Nanobody variants against a DUF6894 domain-containing protein from Nitrobacteraceae

Target sequence: MPRYFFHVHNVEPSIDTQGEELPDDEAAWREATSYAGALFKDIDGRFRPGQEWSLEVMNETRKPIFFIHVGSRRKK

Starting nanobody, numbered sequentially along the chain: QLQLVESGGGLVQAGGSMRLSCAASGTSGIISIGWHRQAPGKQRELVAKIENGLPLTDDSVKGRFTISRDNTKNTVYLQMNSLKVEDTAVYYCAAWAIGGGLHYYWGQGTQVTVSS

The two are predicted to dock like this:
Amino acid sequence: MPRYFFHVHNVEPSIDTQGEELPDDEAAWREATSYAGALFKDIDGRFRPGQEWSLEVMNETRKPIFFIHVGSRRKK
Amino acid sequence: QLQLVESGGGLVQAGGSMRLSCAASGTSGIISIGWHRQAPGKQRELVAKIENGLPLTDDSVKGRFTISRDNTKNTVYLQMNSLKVEDTAVYYCAAWAIGGGLHYYWGQGTQVTVSS
């Protein structure tokens, strides 16, 4: 099965060096959305307006294939 | 994979200070890391964590406990000052990490006993 890598980018990046074997890109997308949801739910009031983070999915040839961005801002 | 090993616990007099250490090892990328504690007869509760590069400290220990991270040693510290008998608990290091999936990891725990 193809291997996919899930990187989390914030103030300090968290790099997935091991990866995860998944059947295809659609399975990798479903895992990405699940991980993004879990991370966002685990925020304990410390995600301030103007902050952002992202989740990047790379395939086994290290090509980025999906990107989920979570951003925020204060409106004037 | 991530392993978390706590150290620095023990017996201390009320009003004293103690520093706990959590050494993280493995290939997983740490997203957040911090400390929980469980006193006898109580549920495990968050004490402090570093998430998104920012420290968060529970109100029950605010002003007395400080969390910090040594970027060069992949080690997280909990500095505990003005200790009270009520701080007696098993202290656990815990982390969210990504690598072969997203997982939440716990250490074995270290006993902190505060005597009057």

All structures and binding effects described here are computed predictions, not measurements.

1. Under G29T and W96L, the interface is predicted to become much stronger. In CDR1, G29 only grazes target S14 and I15, whereas threonine rests against S14 and hydrogen-bonds to the I15 backbone. In CDR3, leucine stays against target D42 but gives up the tryptophan's hydrogen bond to it, and binder Y104 forms one instead. Binder I30, I31 and I98 lose contacts around target V8 and S14. Neither mutation can be credited alone, and both carry forward in the new incumbent.

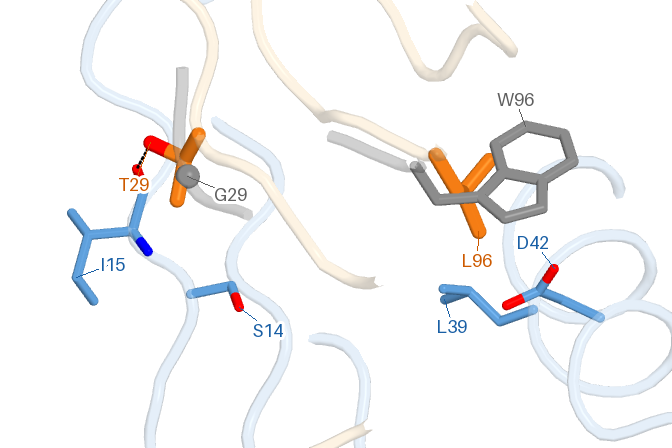
G29T and W96L beside target S14, I15, L39 and D42, with old side chains in gray, new ones in orange and target residues in blue. In every panel, a dashed line is a polar contact in that particular model; only those that persist from model to model count as bonds in the text.

2. There is reason to expect that Y104K makes binding neither stronger nor weaker. The CDR3 tyrosine lies against target D42 and hydrogen-bonds to it, while lysine forms a salt bridge with the same carboxylate. One polar interaction seems to stand in for the other, and the incumbent keeps Y104.

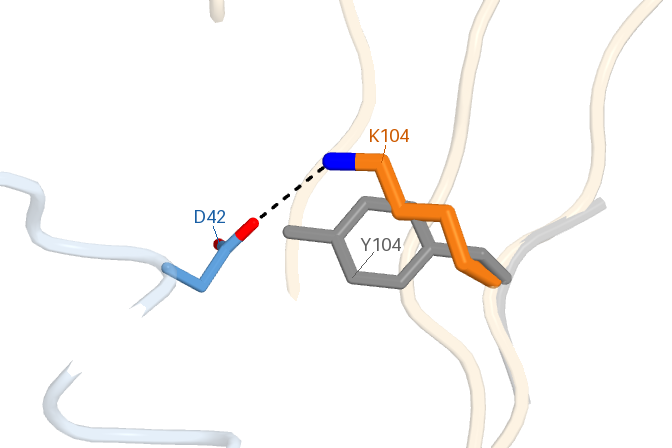
Y104K shown with target D42.

3. Y104R is evaluated next, and this binder is predicted to bind far more weakly than the incumbent. The variant cannot be placed reliably on the target, so what replaces the tyrosine's contact with target D42 is unknown. Positive charge alone is an unlikely cause, since lysine is tolerated. The mutation is dropped.

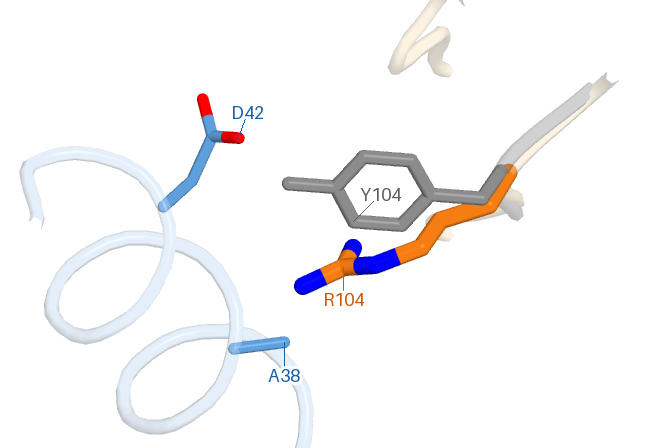
Y104R laid onto the earlier design's pose, near target A38 and D42.

4. The binder is changed by N52D, with no net effect on modelled binding. In CDR2, asparagine touches target N10 and hydrogen-bonds to it. Aspartate sits against target N10 and V11 and bonds instead to the backbone of V11 and E12. Backbone amides suit a carboxylate, but the exchange appears to be even, and N52 stays.

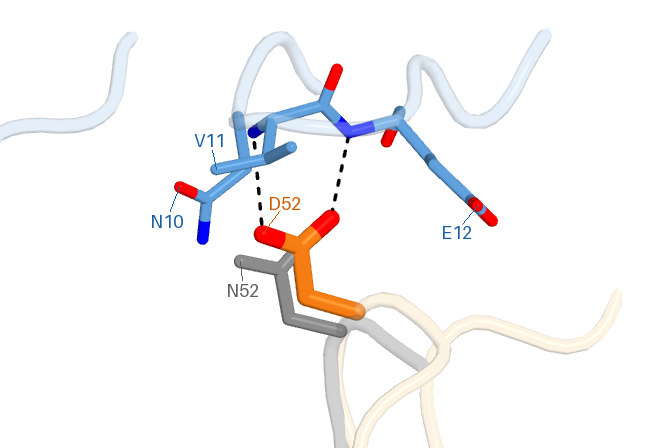
N52D beside target N10, V11 and E12.

5. With G99L, predicted binding goes down sharply. The CDR3 glycine skims target D16, Q18 and G19, and leucine settles against Q18. Binder T27 loses its packing on that glutamine and binder N52 loses its hold on target N10, although binder I98 and G100 gain contacts. A side chain here may reshape the loop and shift the binder as a whole. The incumbent retains G99.

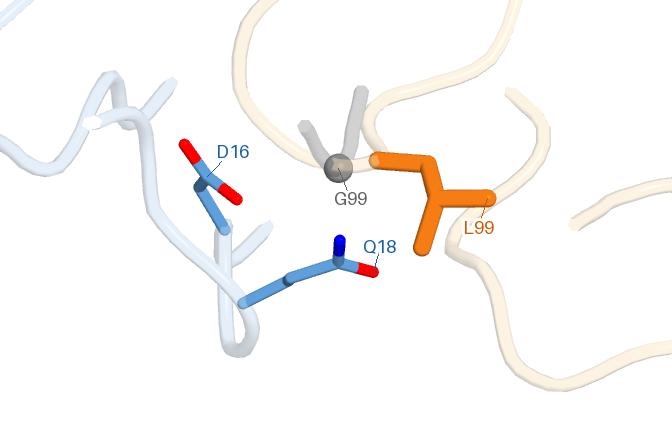
G99L with target D16 and Q18.

6. Under E51W, the interface is expected to become stronger. The CDR2 glutamate forms a salt bridge with target R46 but also sits close to the like charge of target D42. Tryptophan lies against target L39, D42, I43 and W53, with hydrogen bonds to D42 and the L39 backbone. Among other shifts, binder I31 regains target V8 and binder L46 meets target R46, while binder L102 leaves target L39. Relieving the repulsion and covering a hydrophobic patch probably outweigh the lost salt bridge. E51W joins the incumbent.

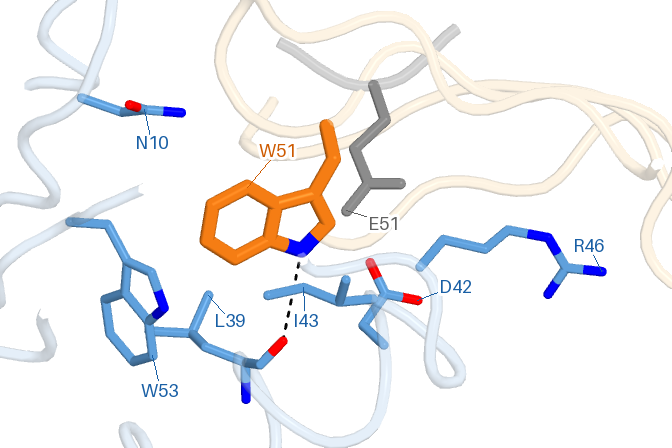
E51W among target N10, L39, D42, I43, R46 and W53.

7. There is reason to expect that G53Y and I98Y together make binding much weaker. In CDR2, G53 hardly reaches target V11 and E12, and tyrosine leans on E12. In CDR3, Y98 keeps the isoleucine's contacts with target F6, D16 and Y35 and adds a hydrogen bond to target E20. However, the backbone bond between binder G100 and target G19 disappears, as does the packing of binder L96 on target L39. The added bulk may displace CDR3, but either mutation could be responsible. Neither is kept.

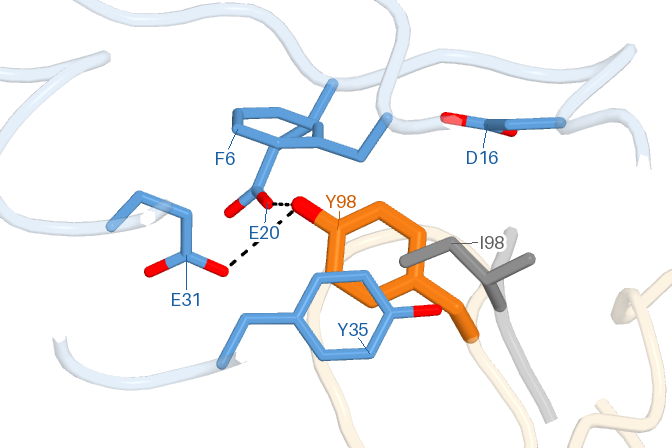
I98Y with target F6, D16, E20, E31 and Y35.

8. L56Y and I98V are evaluated together, and the computed binding is far weaker than the incumbent's. In CDR2, L56 touches target I43 and R46, whereas tyrosine engages only R46, adding a hydrogen bond. Valine at 98 contacts target S14 and D16 but no longer reaches F6 or Y35. Binder G100 and G101 gain backbone bonds to target D16, while binder T29, L46 and W51 each give up some contact. Lost hydrophobic packing is a plausible cause at either site, and both mutations are discarded.

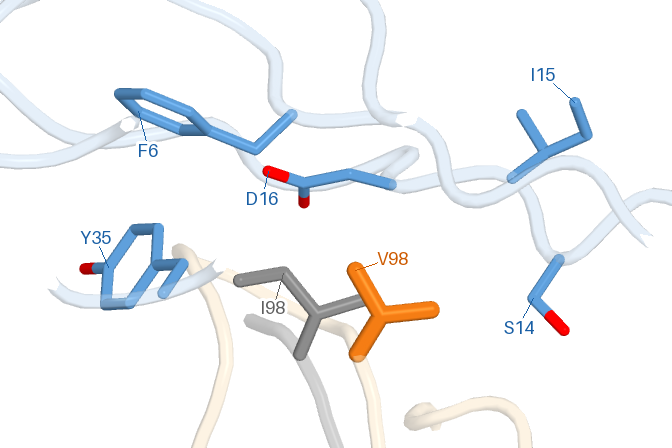
I98V with target F6, S14, I15, D16 and Y35.

9. The binder is changed by T57G, and no net effect on binding is predicted. This CDR2 threonine only brushes target R46, and the glycine backbone hydrogen-bonds to it. The side chain seems to contribute little, and extra flexibility may offset the new bond. The incumbent is unchanged.

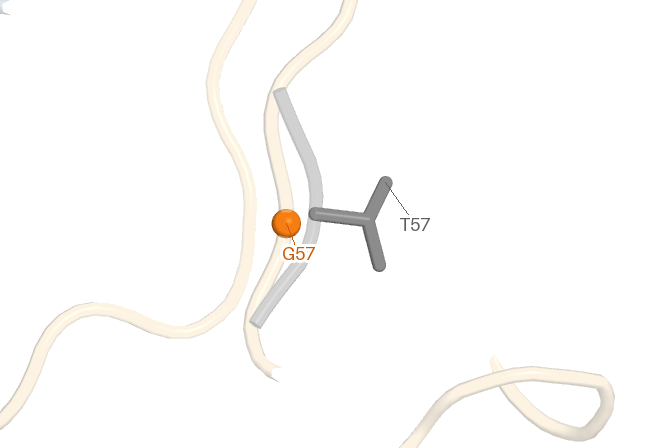
T57G, with no target residue near enough to be drawn.

10. With T29S and N52Q, predicted binding stays put. Serine preserves the threonine's contact with target S14 and its bond to the I15 backbone, but not its packing on I15. Glutamine keeps the asparagine's links to target N10, E12 and S14 and extends to V8. Elsewhere, binder T27 and I30 gain backbone bonds, while binder L56 and L96 lose packing on target I43 and L39, respectively. Gains and losses may cancel, and neither mutation carries forward.

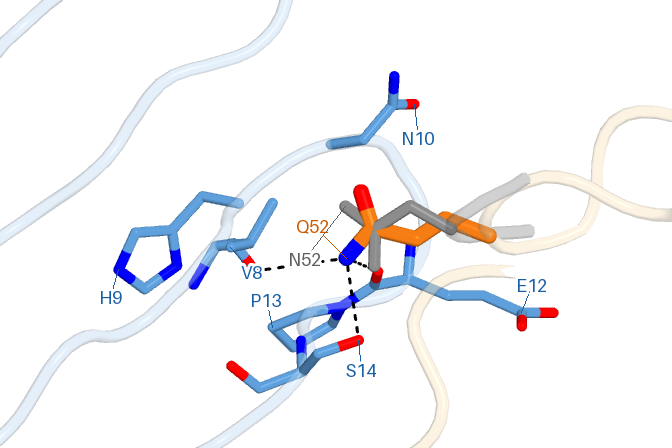
N52Q alongside target V8, H9, N10, E12, P13 and S14.

11. Under Y104R, now in a binder carrying W51, the modelled interface becomes much weaker. The tyrosine hydrogen-bonds to target D42, but the arginine variant again has no dependable binding geometry, so contacts cannot explain the loss. The result matches trial 3, and Y104 remains.

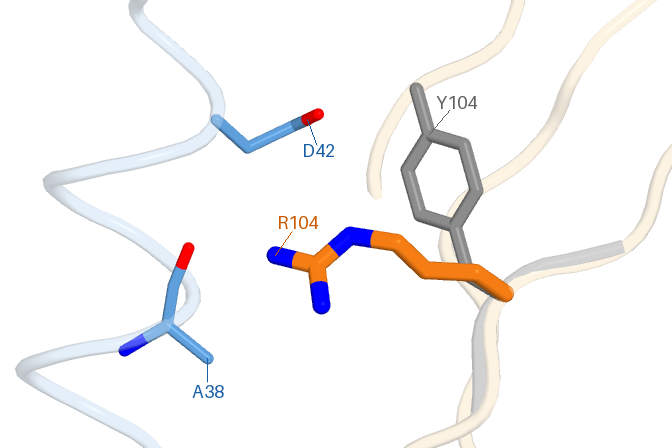
Y104R superimposed on the earlier design's pose, with target A38 and D42.

12. There is reason to expect that I98F leaves binding about where it is. Like isoleucine, phenylalanine sits against target F6, D16 and Y35, and it also reaches target L55. This partly aromatic patch appears to accept a larger hydrophobic side chain without rewarding it, which suggests that a ring at 98 does not by itself explain trial 7. The incumbent keeps I98.

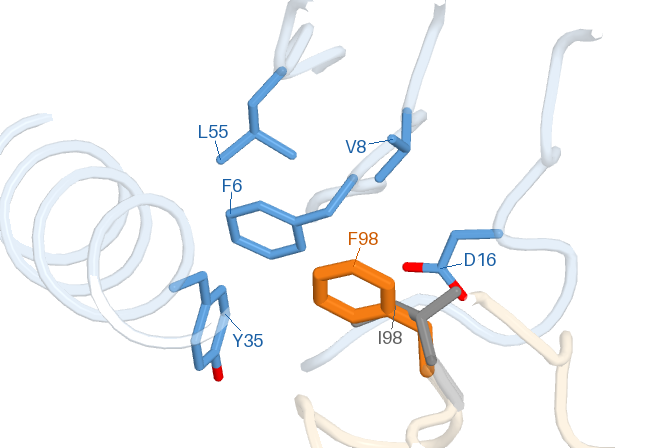
I98F among target F6, V8, D16, Y35 and L55.

13. N52G is evaluated, and this binder is predicted to bind more strongly than the incumbent. Asparagine rests on target N10 and hydrogen-bonds to S14 and the E12 backbone. Glycine uses its own backbone to bond with target N10 and the main chain of V11 and E12. Binder W51 gains contact with target V8 and a backbone bond to N10, though it loses its bond to L39, and binder I30 recovers its bond to target S14. Removing the side chain probably lets the backbones pair more closely than asparagine, aspartate or glutamine allows. N52G enters the incumbent.

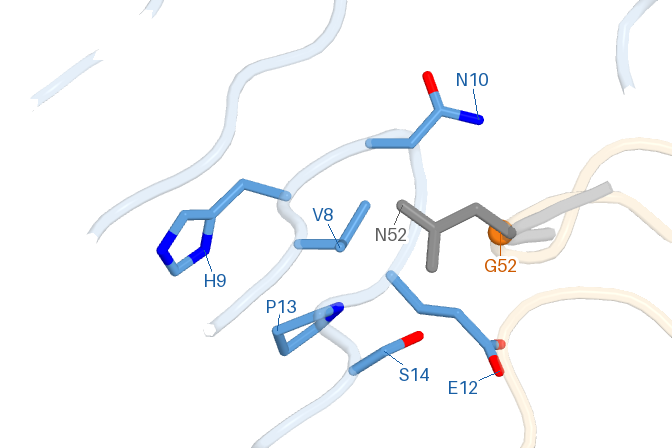
N52G alongside target V8, H9, N10, E12, P13 and S14.

14. The binder is changed by L54E, and the expected result is no net change in binding. The CDR2 leucine lies against target F47, while glutamate hydrogen-bonds to target Q51. Binder W51 and L56 also leave F47, with W51 losing target V8 and L56 regaining target I43. The new contacts seem to compensate for the lost packing and no more, so L54 stays.

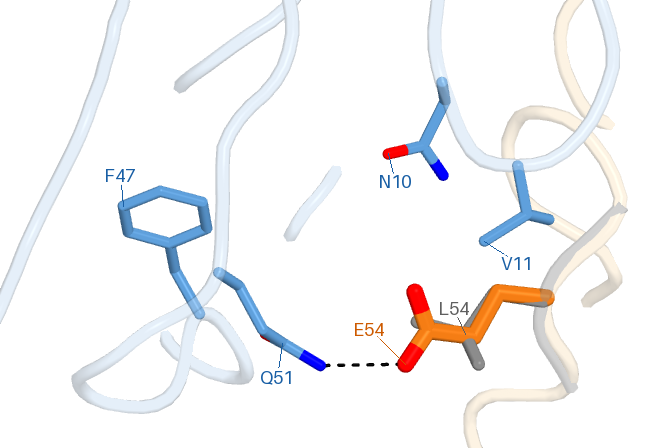
L54E near target N10, V11, F47 and Q51.

15. With Y104N, computed binding holds steady. The tyrosine's packing and hydrogen bond at target D42 vanish, and asparagine makes no lasting contact with the target. That interaction therefore looks dispensable, perhaps because binder S32, K49 and W51 also engage D42. Its loss is unlikely to be what harms the arginine variants. The incumbent stands.

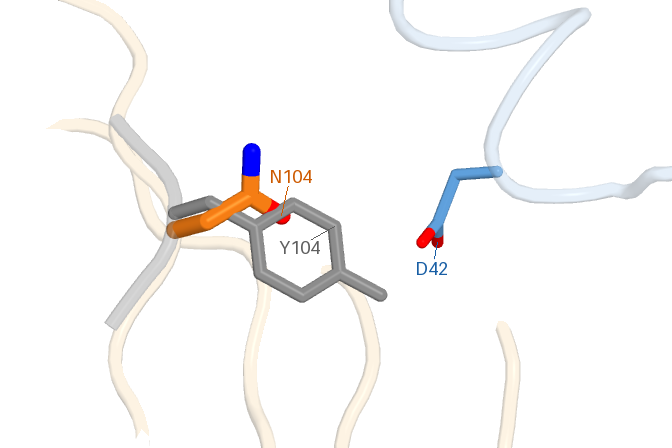
Y104N shown with target D42.

16. Under S32Y, the interface is predicted to become much weaker. The CDR1 serine hydrogen-bonds to target D42, and tyrosine does the same while also pressing against it. Binder W51, however, loses its own bond to D42 and its packing on target V8 and L39. The larger ring probably crowds the tryptophan out of position, so a local gain costs a neighbor more. S32 is retained.

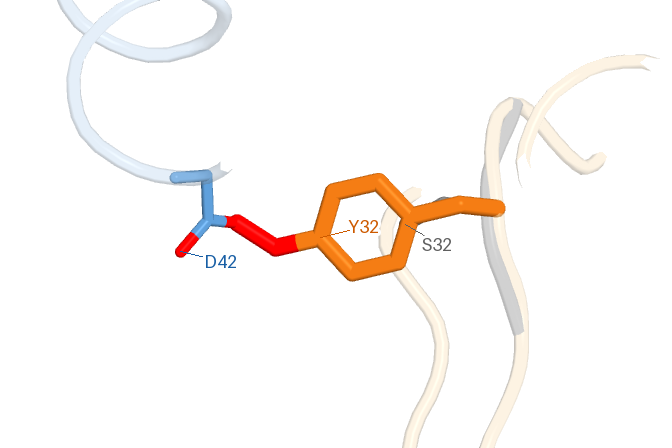
S32Y shown with target D42.

17. There is reason to expect that I31L makes binding weaker. Both side chains contact target V8 and L39 from CDR1, so their direct partners do not explain the difference. Binder I30 loses its backbone bond to target S14 and binder W51 slips off target V8 and F47, although W51 and binder L56 gain contacts on the target helix. Isoleucine's branching may support the surrounding residues better. The mutation is not kept.

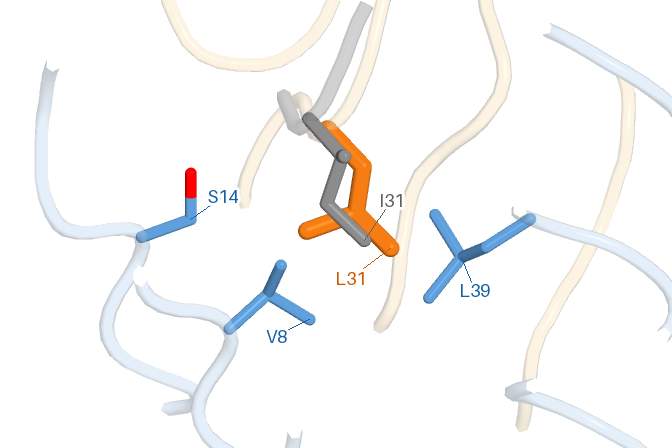
I31L beside target V8, S14 and L39.

The best design overall is the incumbent from trial 13, which carries G29T, E51W, N52G and W96L. It is predicted to bind far better than the starting nanobody, and its interface is modelled with confidence.

Final sequence: QLQLVESGGGLVQAGGSMRLSCAASGTSTIISIGWHRQAPGKQRELVAKIWGGLPLTDDSVKGRFTISRDNTKNTVYLQMNSLKVEDTAVYYCAALAIGGGLHYYWGQGTQVTVSS

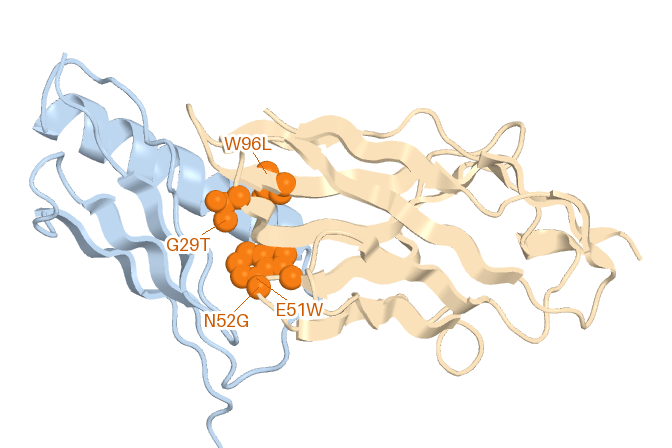
The whole final complex, with the target in pale blue, the binder in pale orange and the side chains that differ from the start as orange spheres.

The predictions favor a binder built around a large aromatic residue at 51, where tryptophan covers target V8, L39, I43, F47 and W53 and hydrogen-bonds to D42. Around it, they prefer glycine at 52 for backbone pairing with the target's N10 to E12 loop, isoleucine at 31 and a small polar side chain at 32. Threonine at 29 and leucine at 96 are favored as a pair. Position 98 appears to need a hydrophobic side chain that reaches target F6 and Y35, with isoleucine and phenylalanine serving about equally. Salt bridges from binder K49 to target D42, binder D58 to target R46, and binder R69 and K73 to target E12 also feature in the model, though no trial tests them.

Binder positions 54, 57 and 104 tolerate some change without predicted gain. The predictions disfavor glutamate at 51, leucine at 31 or 99, tyrosine at 32 and arginine at 104, along with the pairs G53Y with I98Y and L56Y with I98V. Added contacts at a mutated residue are a poor guide on this target, because several variants that gain them lose contacts elsewhere and are predicted to bind more weakly.